# Fitting an antibody to a Cro/CI family regulator

An arginine on a helix of this Cro/CI family transcriptional regulator faces the light chain of our antibody Fv. The heavy chain meets an aspartate and a glutamate just along the sequence. Every structure and outcome here is predicted, and none rests on a binding measurement.

Target: MTDKELIKKLGGAKILGKYLGLKNPHQTVGNWGRRGIPARVRLDYPELFQTDSPPNLNVVQKKESQNGE

Starting design: VH: QVQLQQPGAELVKPGASVKLSCKASGYTFTLYPMNWVKQRPGQGLEWIGNIDPKNGATHYNEKFKNKATLTVDTSSSTAYMQLSSLTSDDSAVYYCANLYPKFDYWGQGTLVTVSA VL: DIVMTQAAPSVPVTPGESVSISCRSSKSLLDEYLNNALYWFLQRPGQSPQLLIYRASKRFSGVPDRFSGSGSGTAFTLRISRVEAEDVGVYYCLQSLDFTFTFGAGTKLELK

Computed backbone of the complex, before any changes:
Amino acid sequence: MTDKELIKKLGGAKILGKYLGLKNPHQTVGNWGRRGIPARVRLDYPELFQTDSPPNLNVVQKKESQNGE
Amino acid sequence: QVQLQQPGAELVKPGASVKLSCKASGYTFTLYPMNWVKQRPGQGLEWIGNIDPKNGATHYNEKFKNKATLTVDTSSSTAYMQLSSLTSDDSAVYYCANLYPKFDYWGQGTLVTVSA
Amino acid sequence: DIVMTQAAPSVPVTPGESVSISCRSSKSLLDEYLNNALYWFLQRPGQSPQLLIYRASKRFSGVPDRFSGSGSGTAFTLRISRVEAEDVGVYYCLQSLDFTFTFGAGTKLELK
């Protein structure tokens, strides 16, 4: 699985960027799809990048938004 | 429920070694490296080192490189820390912990008392 | 090695007031992608430490919004607005820049 495919599986640049708290998620995560996910990011978030079953963050964030109204 | 289970206390003699255990449950043990932290009575926290259960890779605080040895047993989801050549300065509470932005779990600590 | 300094060993506070706790690092903790590699922990009396703030300013899940972190590079601040009795304990900063971690010496929050 390529890093671009993994980013899509995690929910895409916007959703992943929101999970990580990035200021410019499309630019930053878009670069990761082309140049690779930084080692520091992989190490800090093993729940996303060190697993055979990456979560769908779109579902998790949608559920939290509905509960947090 | 995530738990990091540690024995409550160990009484050991100066010059001996002790092997402290930290049994993880409620999550995939190999997913998160395990950290160890020392706290002397009434004192602050000191990071000792960590170990990646996937490959056994370790990082140590230089202060503890010759005192602590970190290992894991993935079949029992247990991390270990061996403390060698014990002195009274080693009397402390020792925690295991994950220390991650989205995953913060600590054991309750093992009180090690080094006494003649 | 990165040295973490919390200059104040204790800070007295009256319940309902706000306080700030400072932490300095000997090296910039700024990371290109994830901002600052700086954590804040609270250890309440008789308890294990618990994470409050990661990456200098992000609250860990379940942490009340009266806790906030600020700062960048080498100087960091934890602010606690409307201090409650349950906020008593020792606050530690922790750097996580490389593969190693360093705690500050801690700052004890005491009620007057």

Numbering runs sequentially along each chain. Binder residues are marked VH or VL, and unmarked residues belong to the target. Each round mutates the running best and is compared with it.

## Round 1

Would dropping VH Y32M + VH K102V + VL L34D mean missing a better binder?

Prediction: No, binding declines.

VH Tyr32 originally hydrogen-bonds to Glu47, VH Lys102 lies against Tyr19 and Tyr45, and VL Leu34 covers Val41 and Asp44. The variant has no reliable pose. A carboxylate beside Asp44 may be repelled, but no single mutation can be blamed.

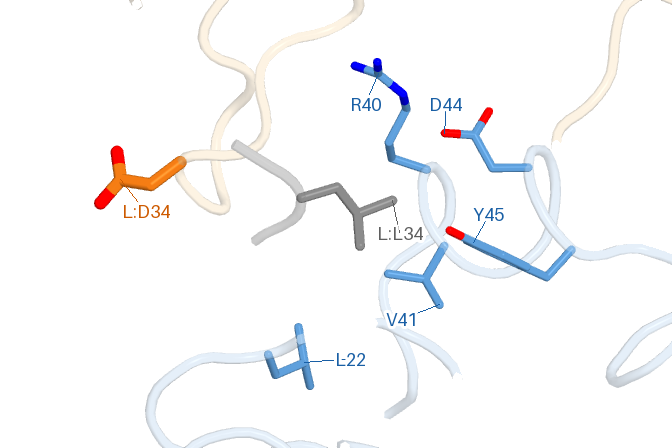
VL L34D overlaid on the earlier pose near Val41 and Asp44, with the old side chain gray, the new orange and the target blue. Each close-up shows one of several predicted models, with close polar atoms joined by dashes; the text counts only contacts that most of the models share.

## Round 2

Does VL D31A + VL Y54S + VL S96A compromise recognition?

Prediction: Yes, recognition suffers.

VL Asp31 rests against Arg40, VL Ser96 grazes it, and framework VL Tyr54 brushes Tyr45. Shrinking all three may remove too much support, though the new pose is too uncertain to tell.

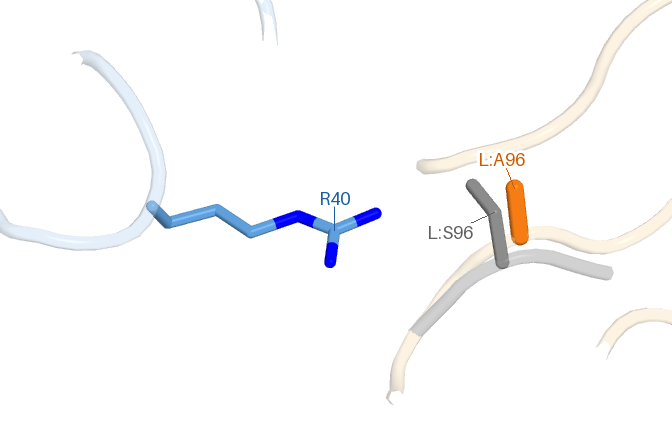
VL S96A with Arg40.

## Round 3

How does VL D31N alter recognition?

Prediction: It is essentially unchanged, so the running best stays.

The neutral amide in CDR-L1 only skims Arg40. VL Asp98 gains a backbone hydrogen bond to that arginine, while VL Tyr33 loses Trp32. The negative charge looks dispensable.

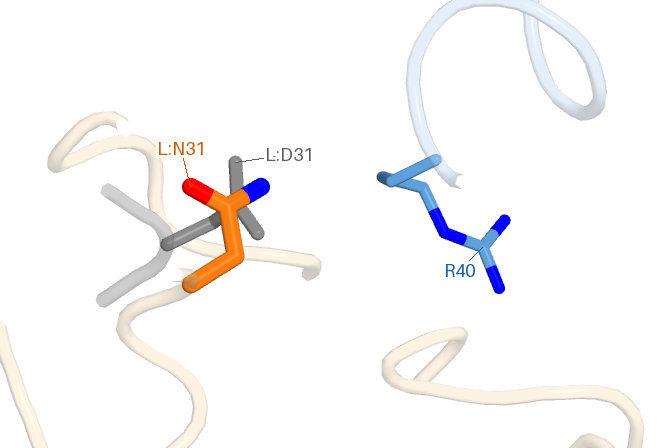
VL D31N with Arg40.

## Round 4

May I ask whether VH Y100K loosens the hold on the target?

Prediction: No, the hold becomes firmer, and this becomes the running best.

In CDR-H3, tyrosine lies against Asp44 and Pro46. Lysine keeps the Asp44 contact and hydrogen-bonds to the Leu43 backbone, while VL Tyr33 picks up Thr28. A flexible, positive donor plausibly suits this acidic spot.

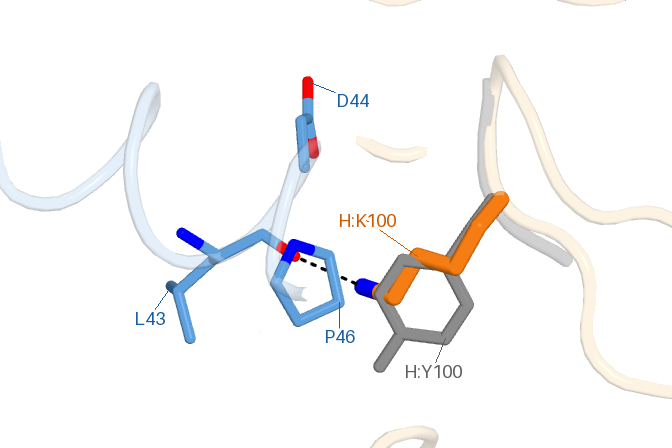
VH Y100K with Leu43, Asp44 and Pro46.

## Round 5

Would skipping VH Y32N + VL L34W + VL L97Q cost us a better binder?

Prediction: No, binding declines sharply.

VH Tyr32 loses the ring that meets Pro46 and Glu47. VL Leu34 sits among Arg40, Val41, Asp44 and Tyr45, where tryptophan may be too bulky, and VL Leu97 only grazes Arg40. With no dependable new pose, the cause stays open.

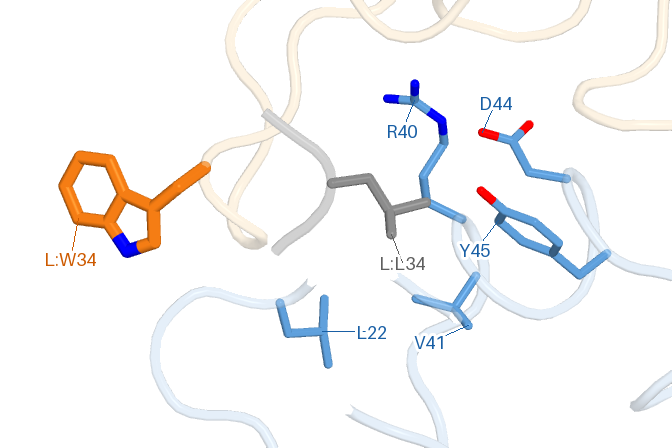
VL L34W overlaid on the earlier pose near Arg40, Val41, Asp44 and Tyr45.

## Round 6

Is recognition compromised by VH P101I + VL Y54S + VL K58R?

Prediction: Yes, severely.

VH Pro101 nestles against Asp44 and Tyr45 and probably shapes CDR-H3. VL Tyr54 lightly touches Tyr45, as VL Lys58 does Leu20 and Gly21. The variant's placement is uncertain. VL Y54S now features in two setbacks, but never alone.

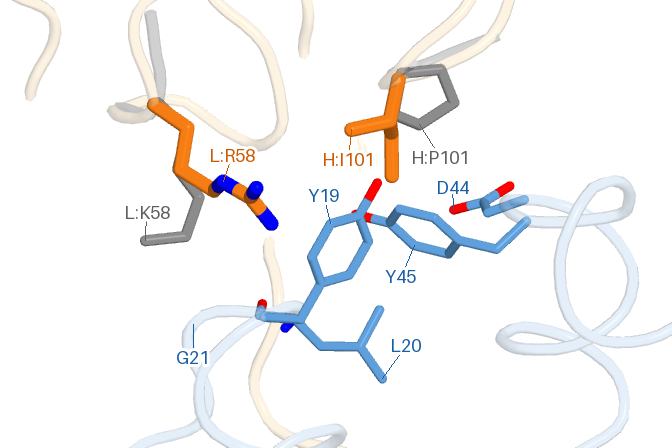
VL K58R and VH P101I overlaid on the earlier pose near Leu20, Gly21, Asp44 and Tyr45.

## Round 7

What does VL Y33F do to recognition?

Prediction: It worsens greatly.

This CDR-L1 tyrosine lies against Thr28, Trp32 and Pro38. Removing just its hydroxyl leaves no trustworthy pose. The hydroxyl appears to matter, though these packing contacts do not explain why.

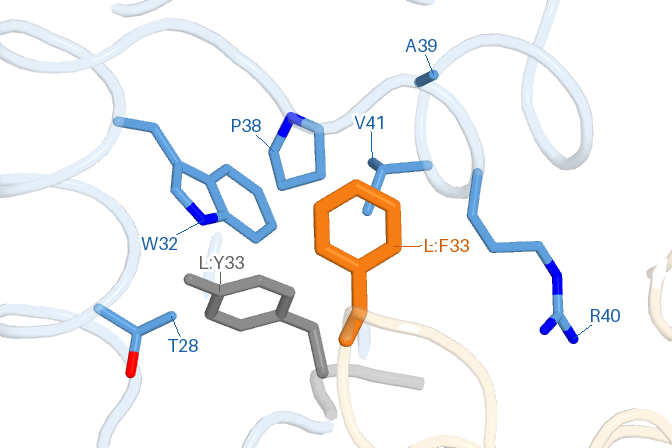
VL Y33F overlaid on the earlier pose near Thr28, Trp32 and Pro38.

## Round 8

Does VL K58F, if I may ask, weaken the grip?

Prediction: No, the grip tightens, giving a new running best.

In CDR-L2, lysine hardly reaches Leu20 and Gly21, whereas phenylalanine settles onto Gly21. Glycine has no side chain, so its exposed backbone probably makes a good seat for a flat ring.

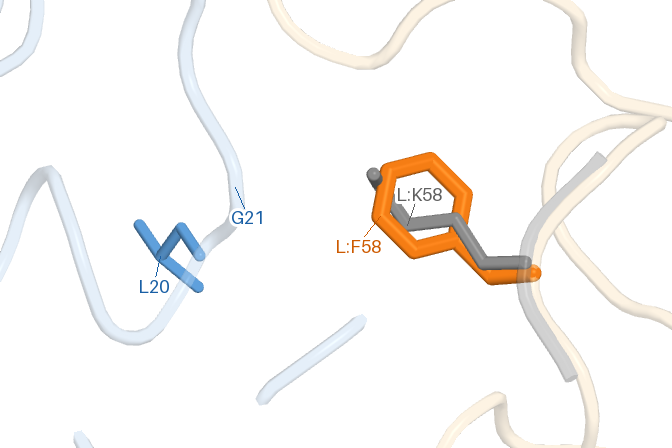
VL K58F with Leu20 and Gly21.

## Round 9

Would leaving out VL S96T mean overlooking a better binder?

Prediction: No, binding falls steeply.

In CDR-L3, serine only brushes Arg40. Threonine makes a backbone hydrogen bond to it, as does VL Leu97, and VH Lys102 bonds to the Tyr19 backbone. However, VL Tyr33 loses Thr28 and Trp32, and VL Leu34 loses Arg40. The lost CDR-L1 packing may outweigh the new bonds.

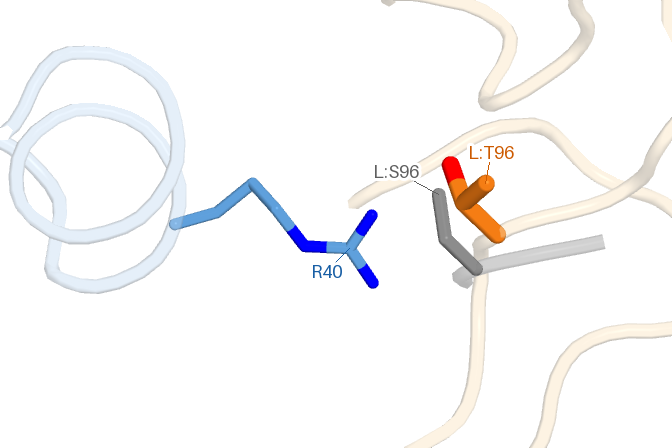
VL S96T with Arg40.

## Round 10

Does VL L30V + VL A37I + VL S96T harm recognition?

Prediction: No, recognition improves, and the trio joins the running best.

VL Thr96 and VL Leu97 again form backbone hydrogen bonds to Arg40, this time without those CDR-L1 packing losses. VL Ile37 grazes Asp44 as well as Arg40, which alanine already brushed, and VL position 30 stays off the target. VL Asp31 gives up a salt bridge to Arg40, and VL Phe99 leaves Leu43. Since threonine alone does poorly, one or both companions seem to accommodate it.

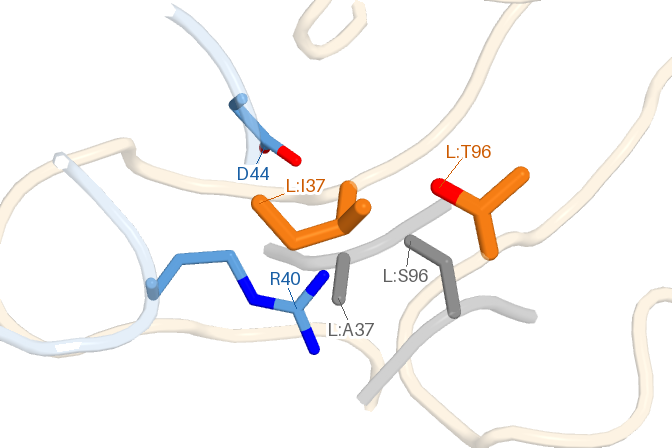
VL A37I and VL S96T with Arg40 and Asp44.

## Round 11

How does VH K102W affect recognition?

Prediction: It deteriorates badly.

This CDR-H3 lysine lies along Tyr19 and Tyr45, and tryptophan yields no credible pose. The site may need a slim, flexible side chain, a positive charge, or both.

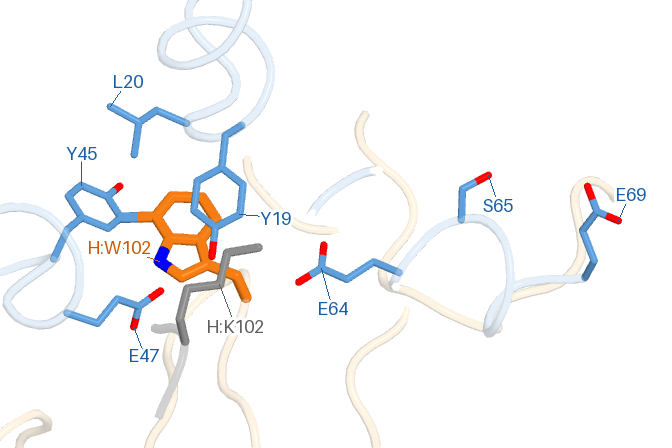
VH K102W with Tyr19 and Tyr45.

## Round 12

Forgive the question, but does VL N35G + VL N36S + VL L97R reduce the hold?

Prediction: No, the hold strengthens, and all three carry forward.

VL positions 35 and 36 make no lasting target contact before or after. VL Arg97 keeps leucine's backbone hydrogen bond to Arg40, despite bringing like charges together. VL Ile37 now packs against Arg40, and VL Thr96 adds another hydrogen bond to it. The loops may fit the arginine more closely, but credit belongs to the set.

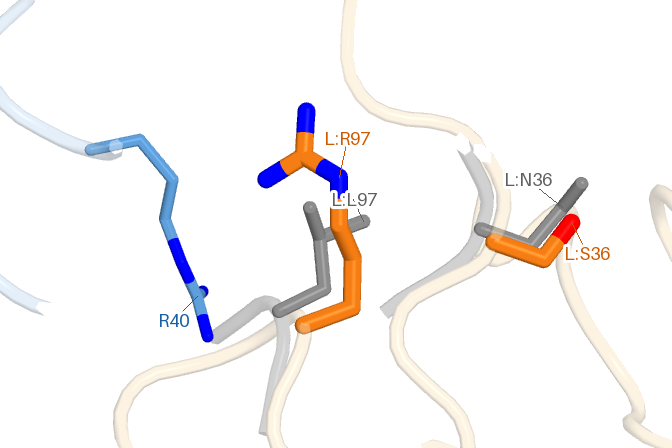
VL L97R and VL N36S with Arg40.

## Round 13

Would passing over VH Y32F + VL I37L + VL R97E forfeit a better binder?

Prediction: No, it binds about the same, so the running best stands.

VH Phe32 keeps Pro46 and Glu47 but lacks tyrosine's hydrogen bond. VL Leu37 still contacts Arg40, VL Glu97 retains the backbone bond without the like charge, and VH Lys102 gains a salt bridge to Glu64. Either charge at VL 97 seems tolerated, though effects could be cancelling.

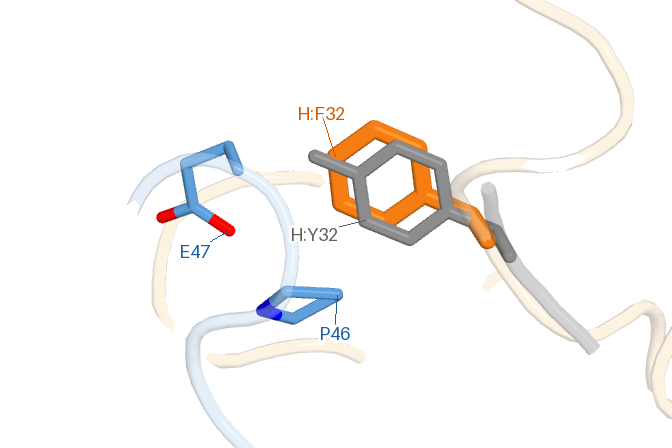
VH Y32F with Pro46 and Glu47.

## Round 14

Does VH L31F impair recognition?

Prediction: Yes, recognition is compromised.

In CDR-H1, leucine spans Pro46, Glu47 and Gln50. Phenylalanine contacts Thr51 instead, and VH Tyr32 stops packing against Glu47. The ring seems a poor fit for leucine's place.

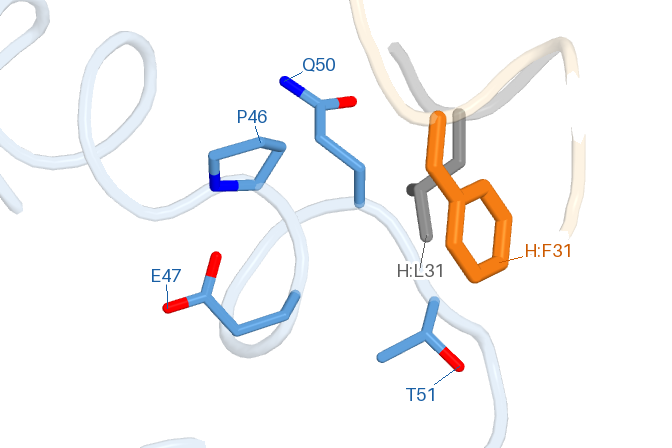
VH L31F with Pro46, Glu47, Gln50 and Thr51.

## Round 15

How does recognition respond to VH Y32R?

Prediction: It becomes much worse.

Arginine forms a salt bridge with Glu47, and VH Lys100 forms one with Asp44. But tyrosine's contact with Pro46 goes, VH Leu31 loses Pro46 and Glu47, and VH Lys54 loses its hydrogen bond to Gln50. Charge pairing apparently cannot replace the ring's packing.

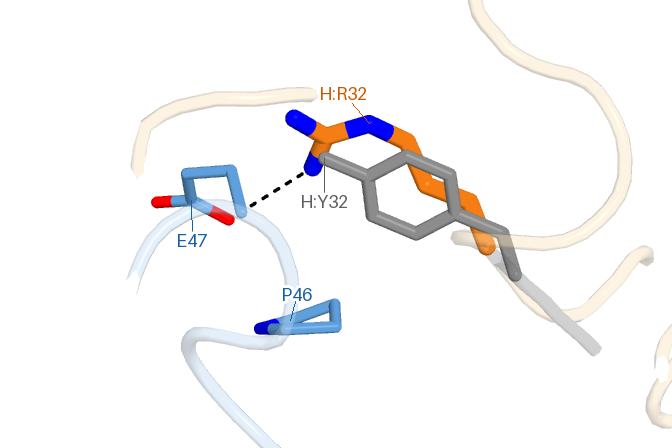
VH Y32R with Pro46 and Glu47.

## Round 16

Might I ask if VL D31H lessens the hold?

Prediction: No, the hold is about the same, and aspartate stays.

Histidine also rests against Arg40, although VL Leu34 loses Asp44 and Tyr45. As with asparagine, another polar side chain seems acceptable here.

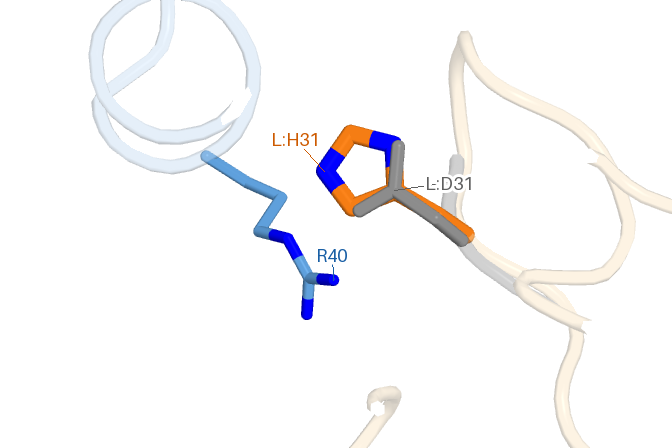
VL D31H with Arg40.

## Round 17

Would discarding VH L31I + VH K100N + VL I37V lose us a better binder?

Prediction: No, binding drops heavily.

VH Ile31 keeps Pro46, trades Glu47 for Thr51 and makes a backbone hydrogen bond to Gln50. VH Asn100 bonds to the backbone of Asp44 rather than Leu43, and VL Val37 stays on Arg40. VH Lys102 picks up Glu47, but VH Tyr32 and VH Lys54 lose their hydrogen bonds and VH Pro101 leaves Asp44. This VH rearrangement may explain the loss, without singling out a mutation.

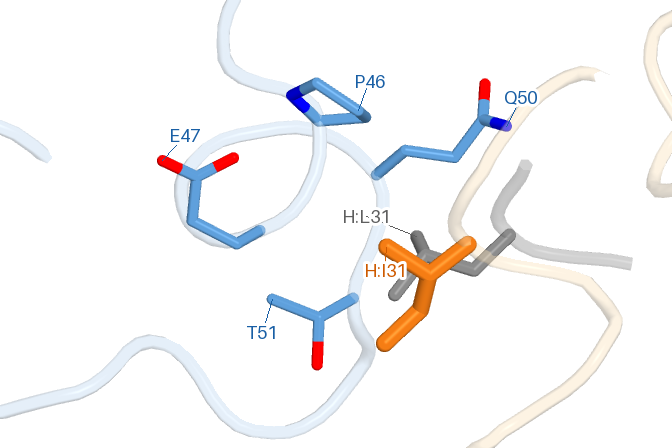
VH L31I with Pro46, Glu47, Gln50 and Thr51.

## What this target wants

The overall best comes from round 12 and carries VH Y100K with VL L30V + N35G + N36S + A37I + K58F + S96T + L97R. It is predicted to bind far better than the start, with a confidently modelled interface.

Final design: VH: QVQLQQPGAELVKPGASVKLSCKASGYTFTLYPMNWVKQRPGQGLEWIGNIDPKNGATHYNEKFKNKATLTVDTSSSTAYMQLSSLTSDDSAVYYCANLKPKFDYWGQGTLVTVSA VL: DIVMTQAAPSVPVTPGESVSISCRSSKSLVDEYLGSILYWFLQRPGQSPQLLIYRASFRFSGVPDRFSGSGSGTAFTLRISRVEAEDVGVYYCLQTRDFTFTFGAGTKLELK

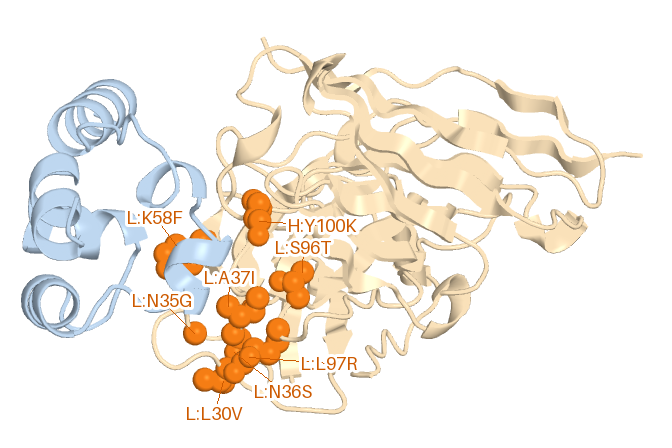
The final complex, with the target pale blue, the binder pale orange and mutated side chains as orange spheres.

Around Arg40, the predictions favor backbone hydrogen bonds from VL 96 and 97 and aliphatic packing from VL Leu34 and VL 37. An opposite charge seems optional, and VL 31 accepts several polar residues. Nearby, they favor tyrosine at VL 33 against Thr28, Trp32 and Pro38, and phenylalanine at VL 58 over Gly21. VL Arg55, never varied, hydrogen-bonds to Tyr45 and the Leu20 backbone.

On VH, they favor lysines at 100 and 102, flanking Pro101, to meet Leu43, Asp44, Tyr45 and Tyr19. Pro46 and Glu47 appear best served by leucine at VH 31 and an aromatic ring at VH 32.

The predictions argue against bulky rings at VH 31 or 102, removing the VL Tyr33 hydroxyl, and introducing VL Thr96 without its companion mutations. Above all, they discourage buying new hydrogen bonds or salt bridges at the cost of established packing.